# Fitting a nanobody to a charged and greasy face of MraZ

The site on the bacterial transcriptional regulator MraZ posed a problem of mixed chemistry. Its helices carried glutamates and lysines among hydrophobic side chains, with strands and polar loops alongside. A nanobody had to cover the nonpolar surface while accommodating charges of both signs. All structures and binding outcomes here were computed from modeled complexes, and none was measured.

Target sequence: MFIGEYSHSIDEKGRLSVPVKFRADLATGAVLTRGLDGCLWLYTVEEWQKIADEVSALPITQKKARSFSRFVLSGAMDLNLDKAGRINCPKYLNDYAGIKNKVVITGMHNRLEIWAEEKWSKFRDEMEKNSDEVAEELENIGF

Starting nanobody: DVQLQASGGGSVQAGGSLRLSCVASQNVLFFDFMGWYRQVPGSQRERVALIIDSVTFLAGSVEGRFTISRDNAKNSIYLQMNNLKPEDSAVYYCRAYRGRDYWGQGTQVTVSS

Co-folded model of the target and the binder:
């Protein structure tokens, strides 16, 4: 189970330290791919196989399904942790996610998400604003 | 643990509409994918609709007639079924995946000519 939020940096060679608590789960291999909303998704091989099976079973006669399959599957990269517990994030994935240096790694139960820090900050600010607005609306109607 | 409760089935004449609901005991935003499947006796379950994160897909046989949607405030997904045909008659099951598969108990849809 992947949970939590961790601030890290990616180095000039594209190497990113995986939080220690997740390294055992990723020891037999990991898959990094493009995520929705402009982040990266990092899976164990086992979880990736489940996602890949679902995506590859999408109806190939539909343009939307083919486009989604190419987005997720053809961009995916098999990775291994090095001795220092780092993964090497390919340039094309870092470019997609806007990752240059500072990142936030978030746990999403069955995957990790890797965000450029600036994008994560904007996303979090929007979530907090929307939550405040919902709470204010509930107060206005007597909650 | 995660529970899924499907409802909204029933009998309808061809050309009619039904809306199936699936209520989850956990927030639906945490599932990697959710979907609707259907099964006639003696056949394998077939996928009717799928939502992966925020992207939706429909089987070719129902595209243009069915819509899958999600309501986060009600921890629910829906299957809106329009222009129903007799071949749409089946038991409809909702599915959610979060580390493992979860299945609802199913709801019967019967479409008469």

Numbering runs sequentially along each chain, without an antibody scheme. Every mutation was in the binder and was made on the best design so far, initially the starting nanobody.

## F33Y+D53E

Given F33Y+D53E, the mutant was expected to fall short of the starting design in binding MraZ. The binder's F33, in CDR1, had rested against target I51 and E54, while its D53, in CDR2, had touched target L36 near the like charge of D37. The mutant could not be placed confidently, and the pair did not reveal which mutation was responsible.

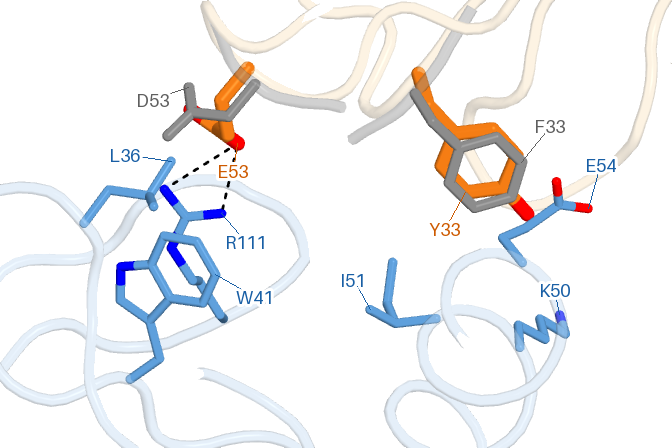
F33Y+D53E, with old side chains in gray, new ones in orange and target L36, W41, K50, I51, E54 and R111 in blue. Throughout, dashed lines are the polar contacts of just the one model drawn; a bond that most other predictions lack is treated as absent in the text.

## F33Y

Versus the starting design, F33Y alone was probably the weaker binder. Again no reliable pose emerged. Tyrosine adds only a hydroxyl, which suggested that the spot by target I51 and E54 had little room for it or no suitable hydrogen-bond partner.

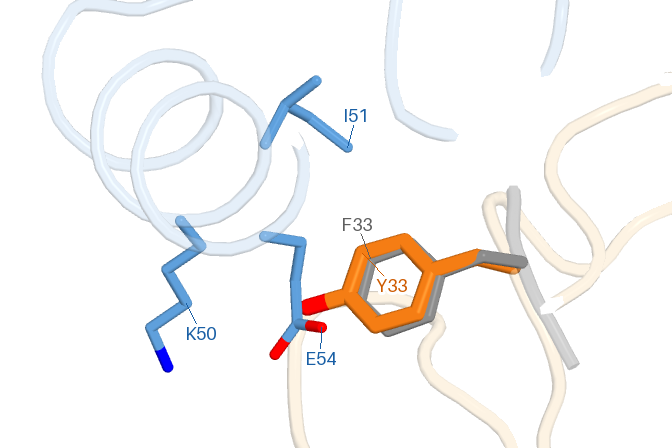
F33Y beside target K50, I51 and E54.

## F57Y+L58F

Following F57Y+L58F in CDR2, the complex showed impaired predicted binding. The binder's F57 had nestled among target L58, K64, A65 and F68, and the binder's own L58 had hydrogen-bonded through its backbone to target Q62. With no trustworthy pose, the effects of the two mutations could not be separated.

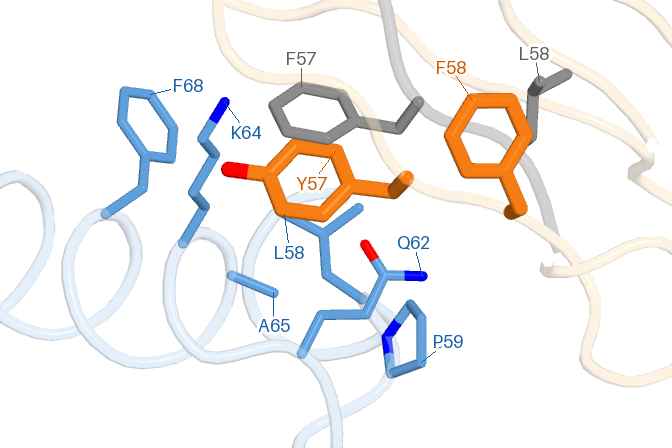
F57Y+L58F with target L58, P59, Q62, K64, A65 and F68.

## F57Y

F57Y alone was predicted to lower affinity. Its binding mode was uncertain, but the phenylalanine's surroundings, including target L58, A65 and F68, had been largely nonpolar. A hydroxyl there may have given up water without compensation.

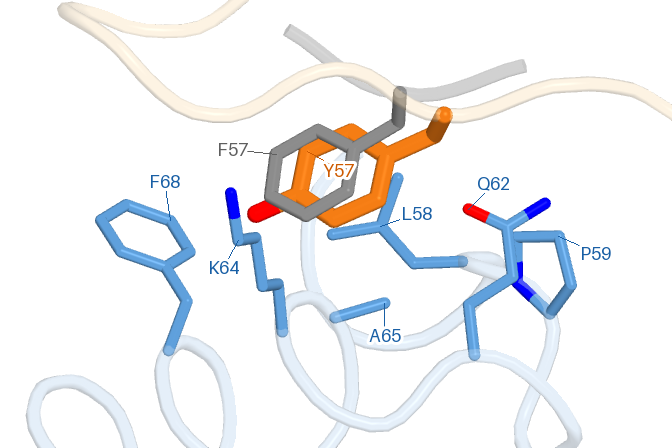
F57Y among target L58, P59, Q62, K64, A65 and F68.

## F33H

F33H underperformed the starting design in the predictions. The model found no convincing placement for it. Histidine keeps a flat ring, but a smaller and more polar one, which presumably made a poorer cover for target I51 and the carbon portion of E54.

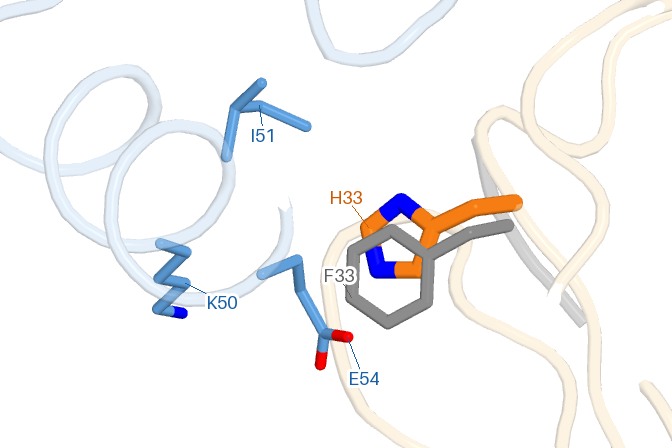
F33H next to target K50, I51 and E54.

## F57N+Y97G

F57N+Y97G left the nanobody a weaker predicted binder. It removed both the ring lying against target F68 and the CDR3 tyrosine that had hydrogen-bonded to target E47 and leaned on K50. Either loss could have mattered, and the pose was too doubtful to say more.

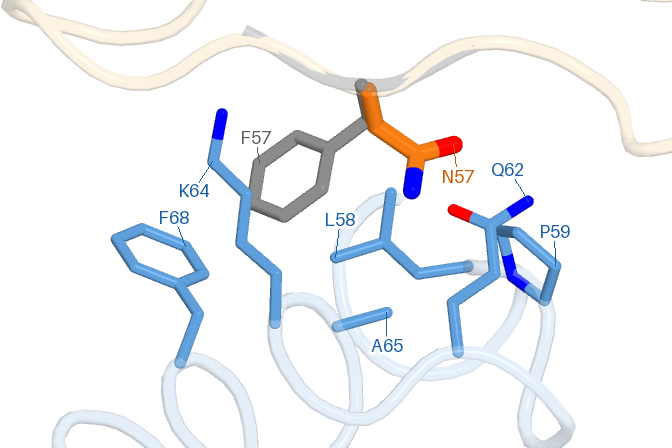
F57N laid onto the earlier design's pose, with target L58, P59, Q62, K64, A65 and F68.

## R95Y

Given R95Y, the mutant was expected to bind less well than the starting design. The binder's R95, in CDR3, had formed a salt bridge with target E54. No dependable pose was found, and the likely cost was that charge pair, which tyrosine cannot supply.

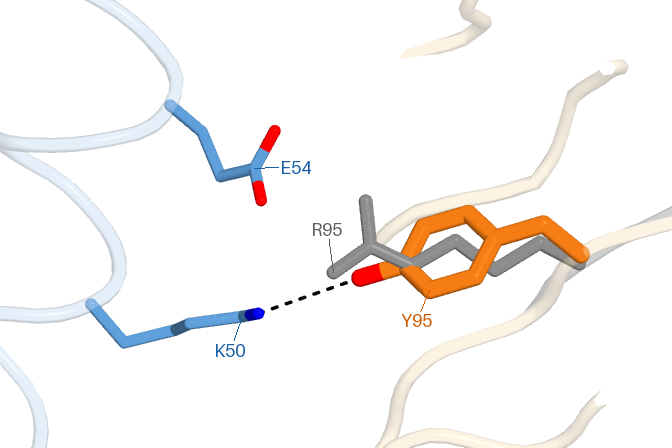
R95Y near target K50 and E54.

## L58Q

Versus the starting design, L58Q was probably about as good a binder, and it was not carried forward. Glutamine kept the backbone hydrogen bond to target Q62. A main-chain contact can survive a change of side chain, which plausibly explained the indifference.

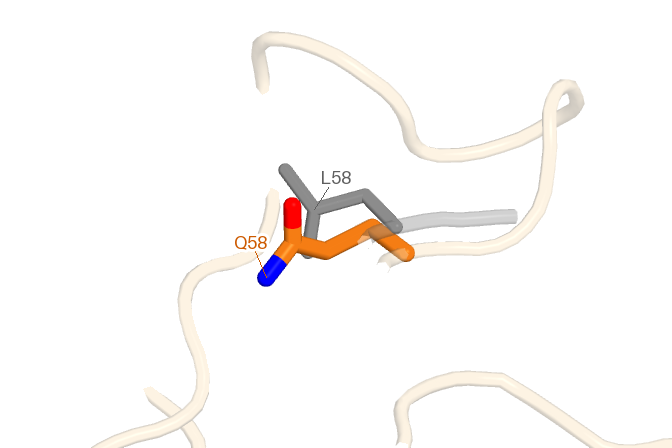
L58Q, with no target residue close enough to be drawn.

## Y97H

Following Y97H, modeled binding was impaired. The binder's tyrosine had reached target E47 with a hydrogen bond while lying against K50. The shorter histidine may have been unable to do both, though the mutant's placement was too uncertain to check.

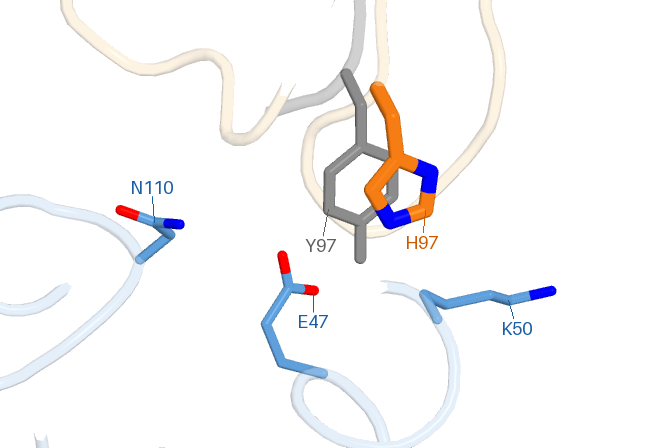
Y97H with target E47, K50 and N110.

## G99K

G99K was predicted to enhance affinity greatly, and it became the best design so far. Like the glycine before it, this CDR3 lysine only grazed target E47. The gains appeared next door, where the binder's R98 formed a salt bridge with E47 and settled against target N110. Meanwhile the binder's F33 lost contact with target I51, and its framework R47 stopped packing against target A57. Replacing a flexible glycine may have steadied the loop, and extra positive charge may have suited the nearby acid.

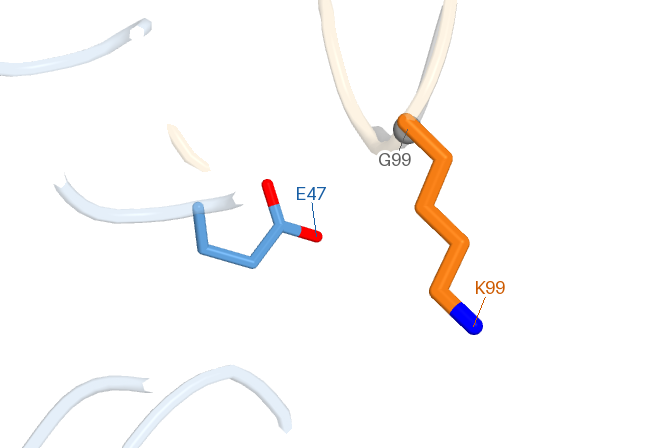
G99K near target E47, with the old binder laid onto the new pose.

## R95I

R95I fell far below the G99K design in predicted binding. The binder's arginine had kept its salt bridge to target E54 despite sitting near the like charge of K50. Isoleucine gave no credible pose. Taken with R95Y, this suggested that pairing with E54 was worth more than the repulsion cost.

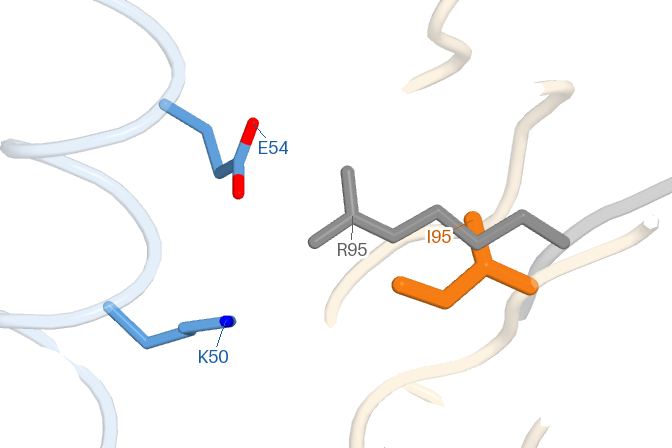
R95I beside target K50 and E54.

## D32R

D32R left the nanobody a much weaker predicted binder. In CDR1, the binder's D32 had touched target I51 and hydrogen-bonded to N110, though it lay close to the acidic E47. Arginine lost those contacts and lay against target R111, exchanging one like-charge neighbor for another. The binder's R47 regained its packing on target A57, but its R98 lost both the E47 salt bridge and the N110 contact. A long cation seemed a poor fit here.

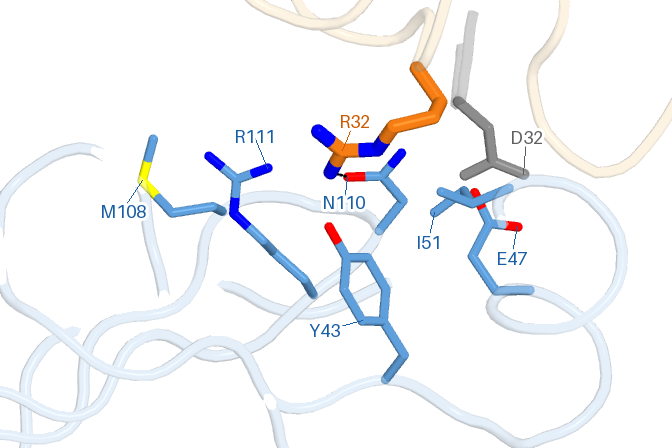
D32R with target Y43, E47, I51, M108, N110 and R111.

## L29V+F33V

Given L29V+F33V, the mutant was expected to fall far short of the best design so far. The binder's L29 had only brushed target H109, whereas its F33 by then lay against target K50 and E54. The pose was unresolved. Losing the ring was the more obvious suspect, but neither CDR1 mutation was tested alone.

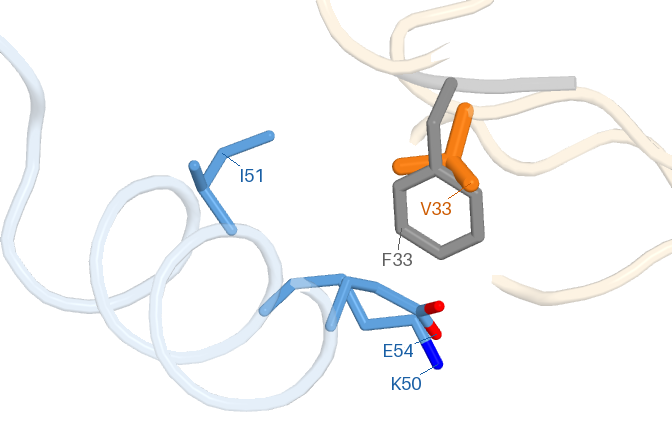
F33V near target K50, I51 and E54.

## F33L

Versus the best design so far, F33L was probably the weaker binder. Leucine still touched target E54 but no longer K50. The binder's F30 and D32 gained packing on target H109 and N110, respectively, yet its R47 and R98 lost their salt bridges to target E54 and E47. Since tyrosine and histidine had also fared worse, the position appeared to need both the shape and the nonpolar character of phenylalanine.

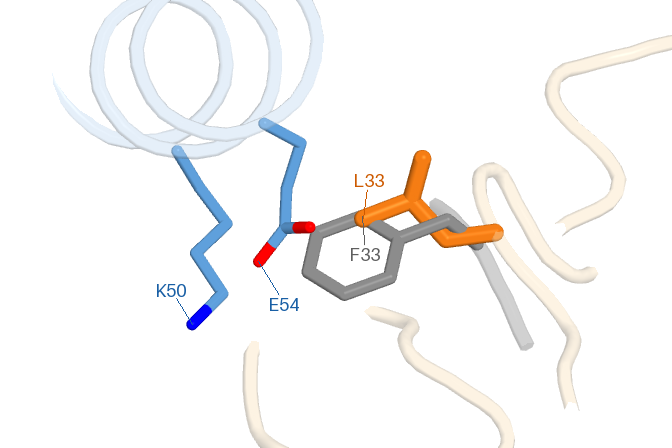
F33L against target K50 and E54.

## D32N

Following D32N, the complex showed improved predicted binding, and this became the best design so far, retaining G99K. Asparagine kept the contact with target I51 and the hydrogen bond to N110, and added a hydrogen bond to E47. The binder's F30 also came to rest on target H109. An amide is nearly the size of a carboxylate but can donate hydrogen bonds, so it probably turned a repulsive neighbor into a partner.

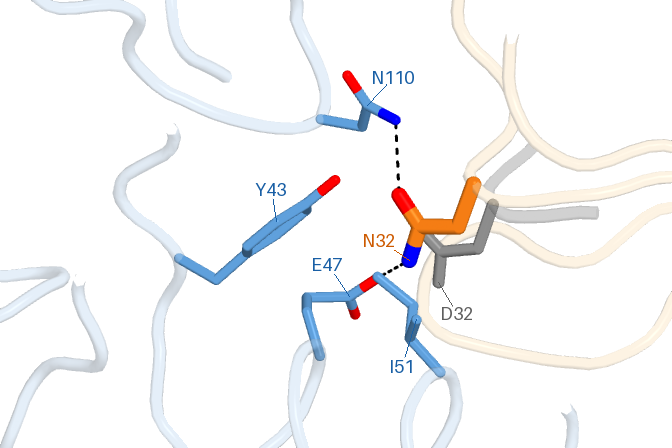
D32N among target Y43, E47, I51 and N110.

## N32S+S54T

N32S+S54T was predicted to enhance affinity further, and both mutations were carried forward. The binder's S32 kept the hydrogen bond to target E47, gave up the one to N110, and fitted against E47, I51 and N110. Its T54, in CDR2, only skimmed target L36, as serine had. Elsewhere, the binder's E63 and Y97 gained packing on target Q62 and E47, respectively, while its V55 left target L36. A snugger fit at position 32 was plausible, but neither mutation could be credited separately.

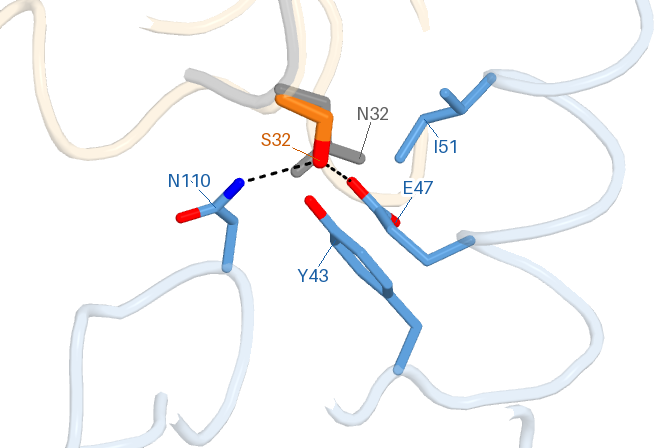
N32S with target Y43, E47, I51 and N110.

## I52W+D53W

I52W+D53W underperformed the best design so far by a wide predicted margin. The binder's I52 had touched target F68, and its D53 by then lay against target L36 and W41 while forming a salt bridge with R111. The mutant could not be positioned with confidence. Adjacent tryptophans may have overcrowded CDR2, and the charge pair was necessarily lost, but the individual costs remained unknown.

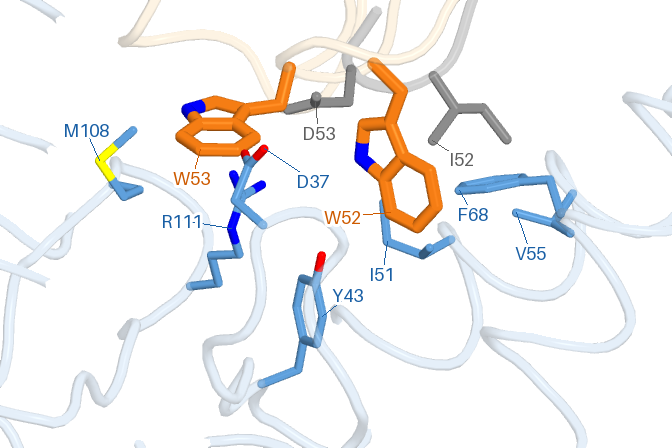
I52W+D53W with target D37, Y43, I51, V55, F68, M108 and R111.

## The best design and what MraZ asked of it

The best design overall carried D32S+S54T+G99K. It had a confidently modeled interface and was predicted to bind far better than the starting nanobody.

Final nanobody: DVQLQASGGGSVQAGGSLRLSCVASQNVLFFSFMGWYRQVPGSQRERVALIIDTVTFLAGSVEGRFTISRDNAKNSIYLQMNNLKPEDSAVYYCRAYRKRDYWGQGTQVTVSS

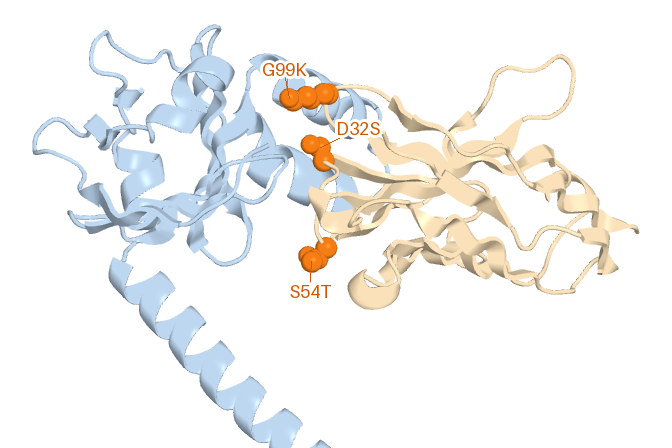
The whole final complex, with the target in pale blue, the binder in pale orange and side chains that differ from the start as orange spheres.

The predictions favored phenylalanine at binder positions 33 and 57, the first covering target K50, I51 and E54, and the second lodged among target L58, K64, A65 and F68. The binder's I52 and V55 also packed on that F68. Polar partners surrounded these contacts: target E54 paired with binder R47 and R95 and hydrogen-bonded to Y37, while target K50 and R111 paired with binder D101 and D53, respectively.

Around target E47, the predictions favored a small, neutral hydrogen-bond donor at binder position 32, tyrosine at 97 and lysine at 99. In the final model that lysine reached E47 through its backbone, and the binder's R98 packed on E47 and N110 without its earlier salt bridge. Binder position 58, which bonded through its main chain, tolerated glutamine.

The predictions argued against more polar rings at binder positions 33 and 57, a smaller aliphatic side chain at 33, either aspartate or arginine at 32, loss of the positive charge at 95, and paired tryptophans at 52 and 53.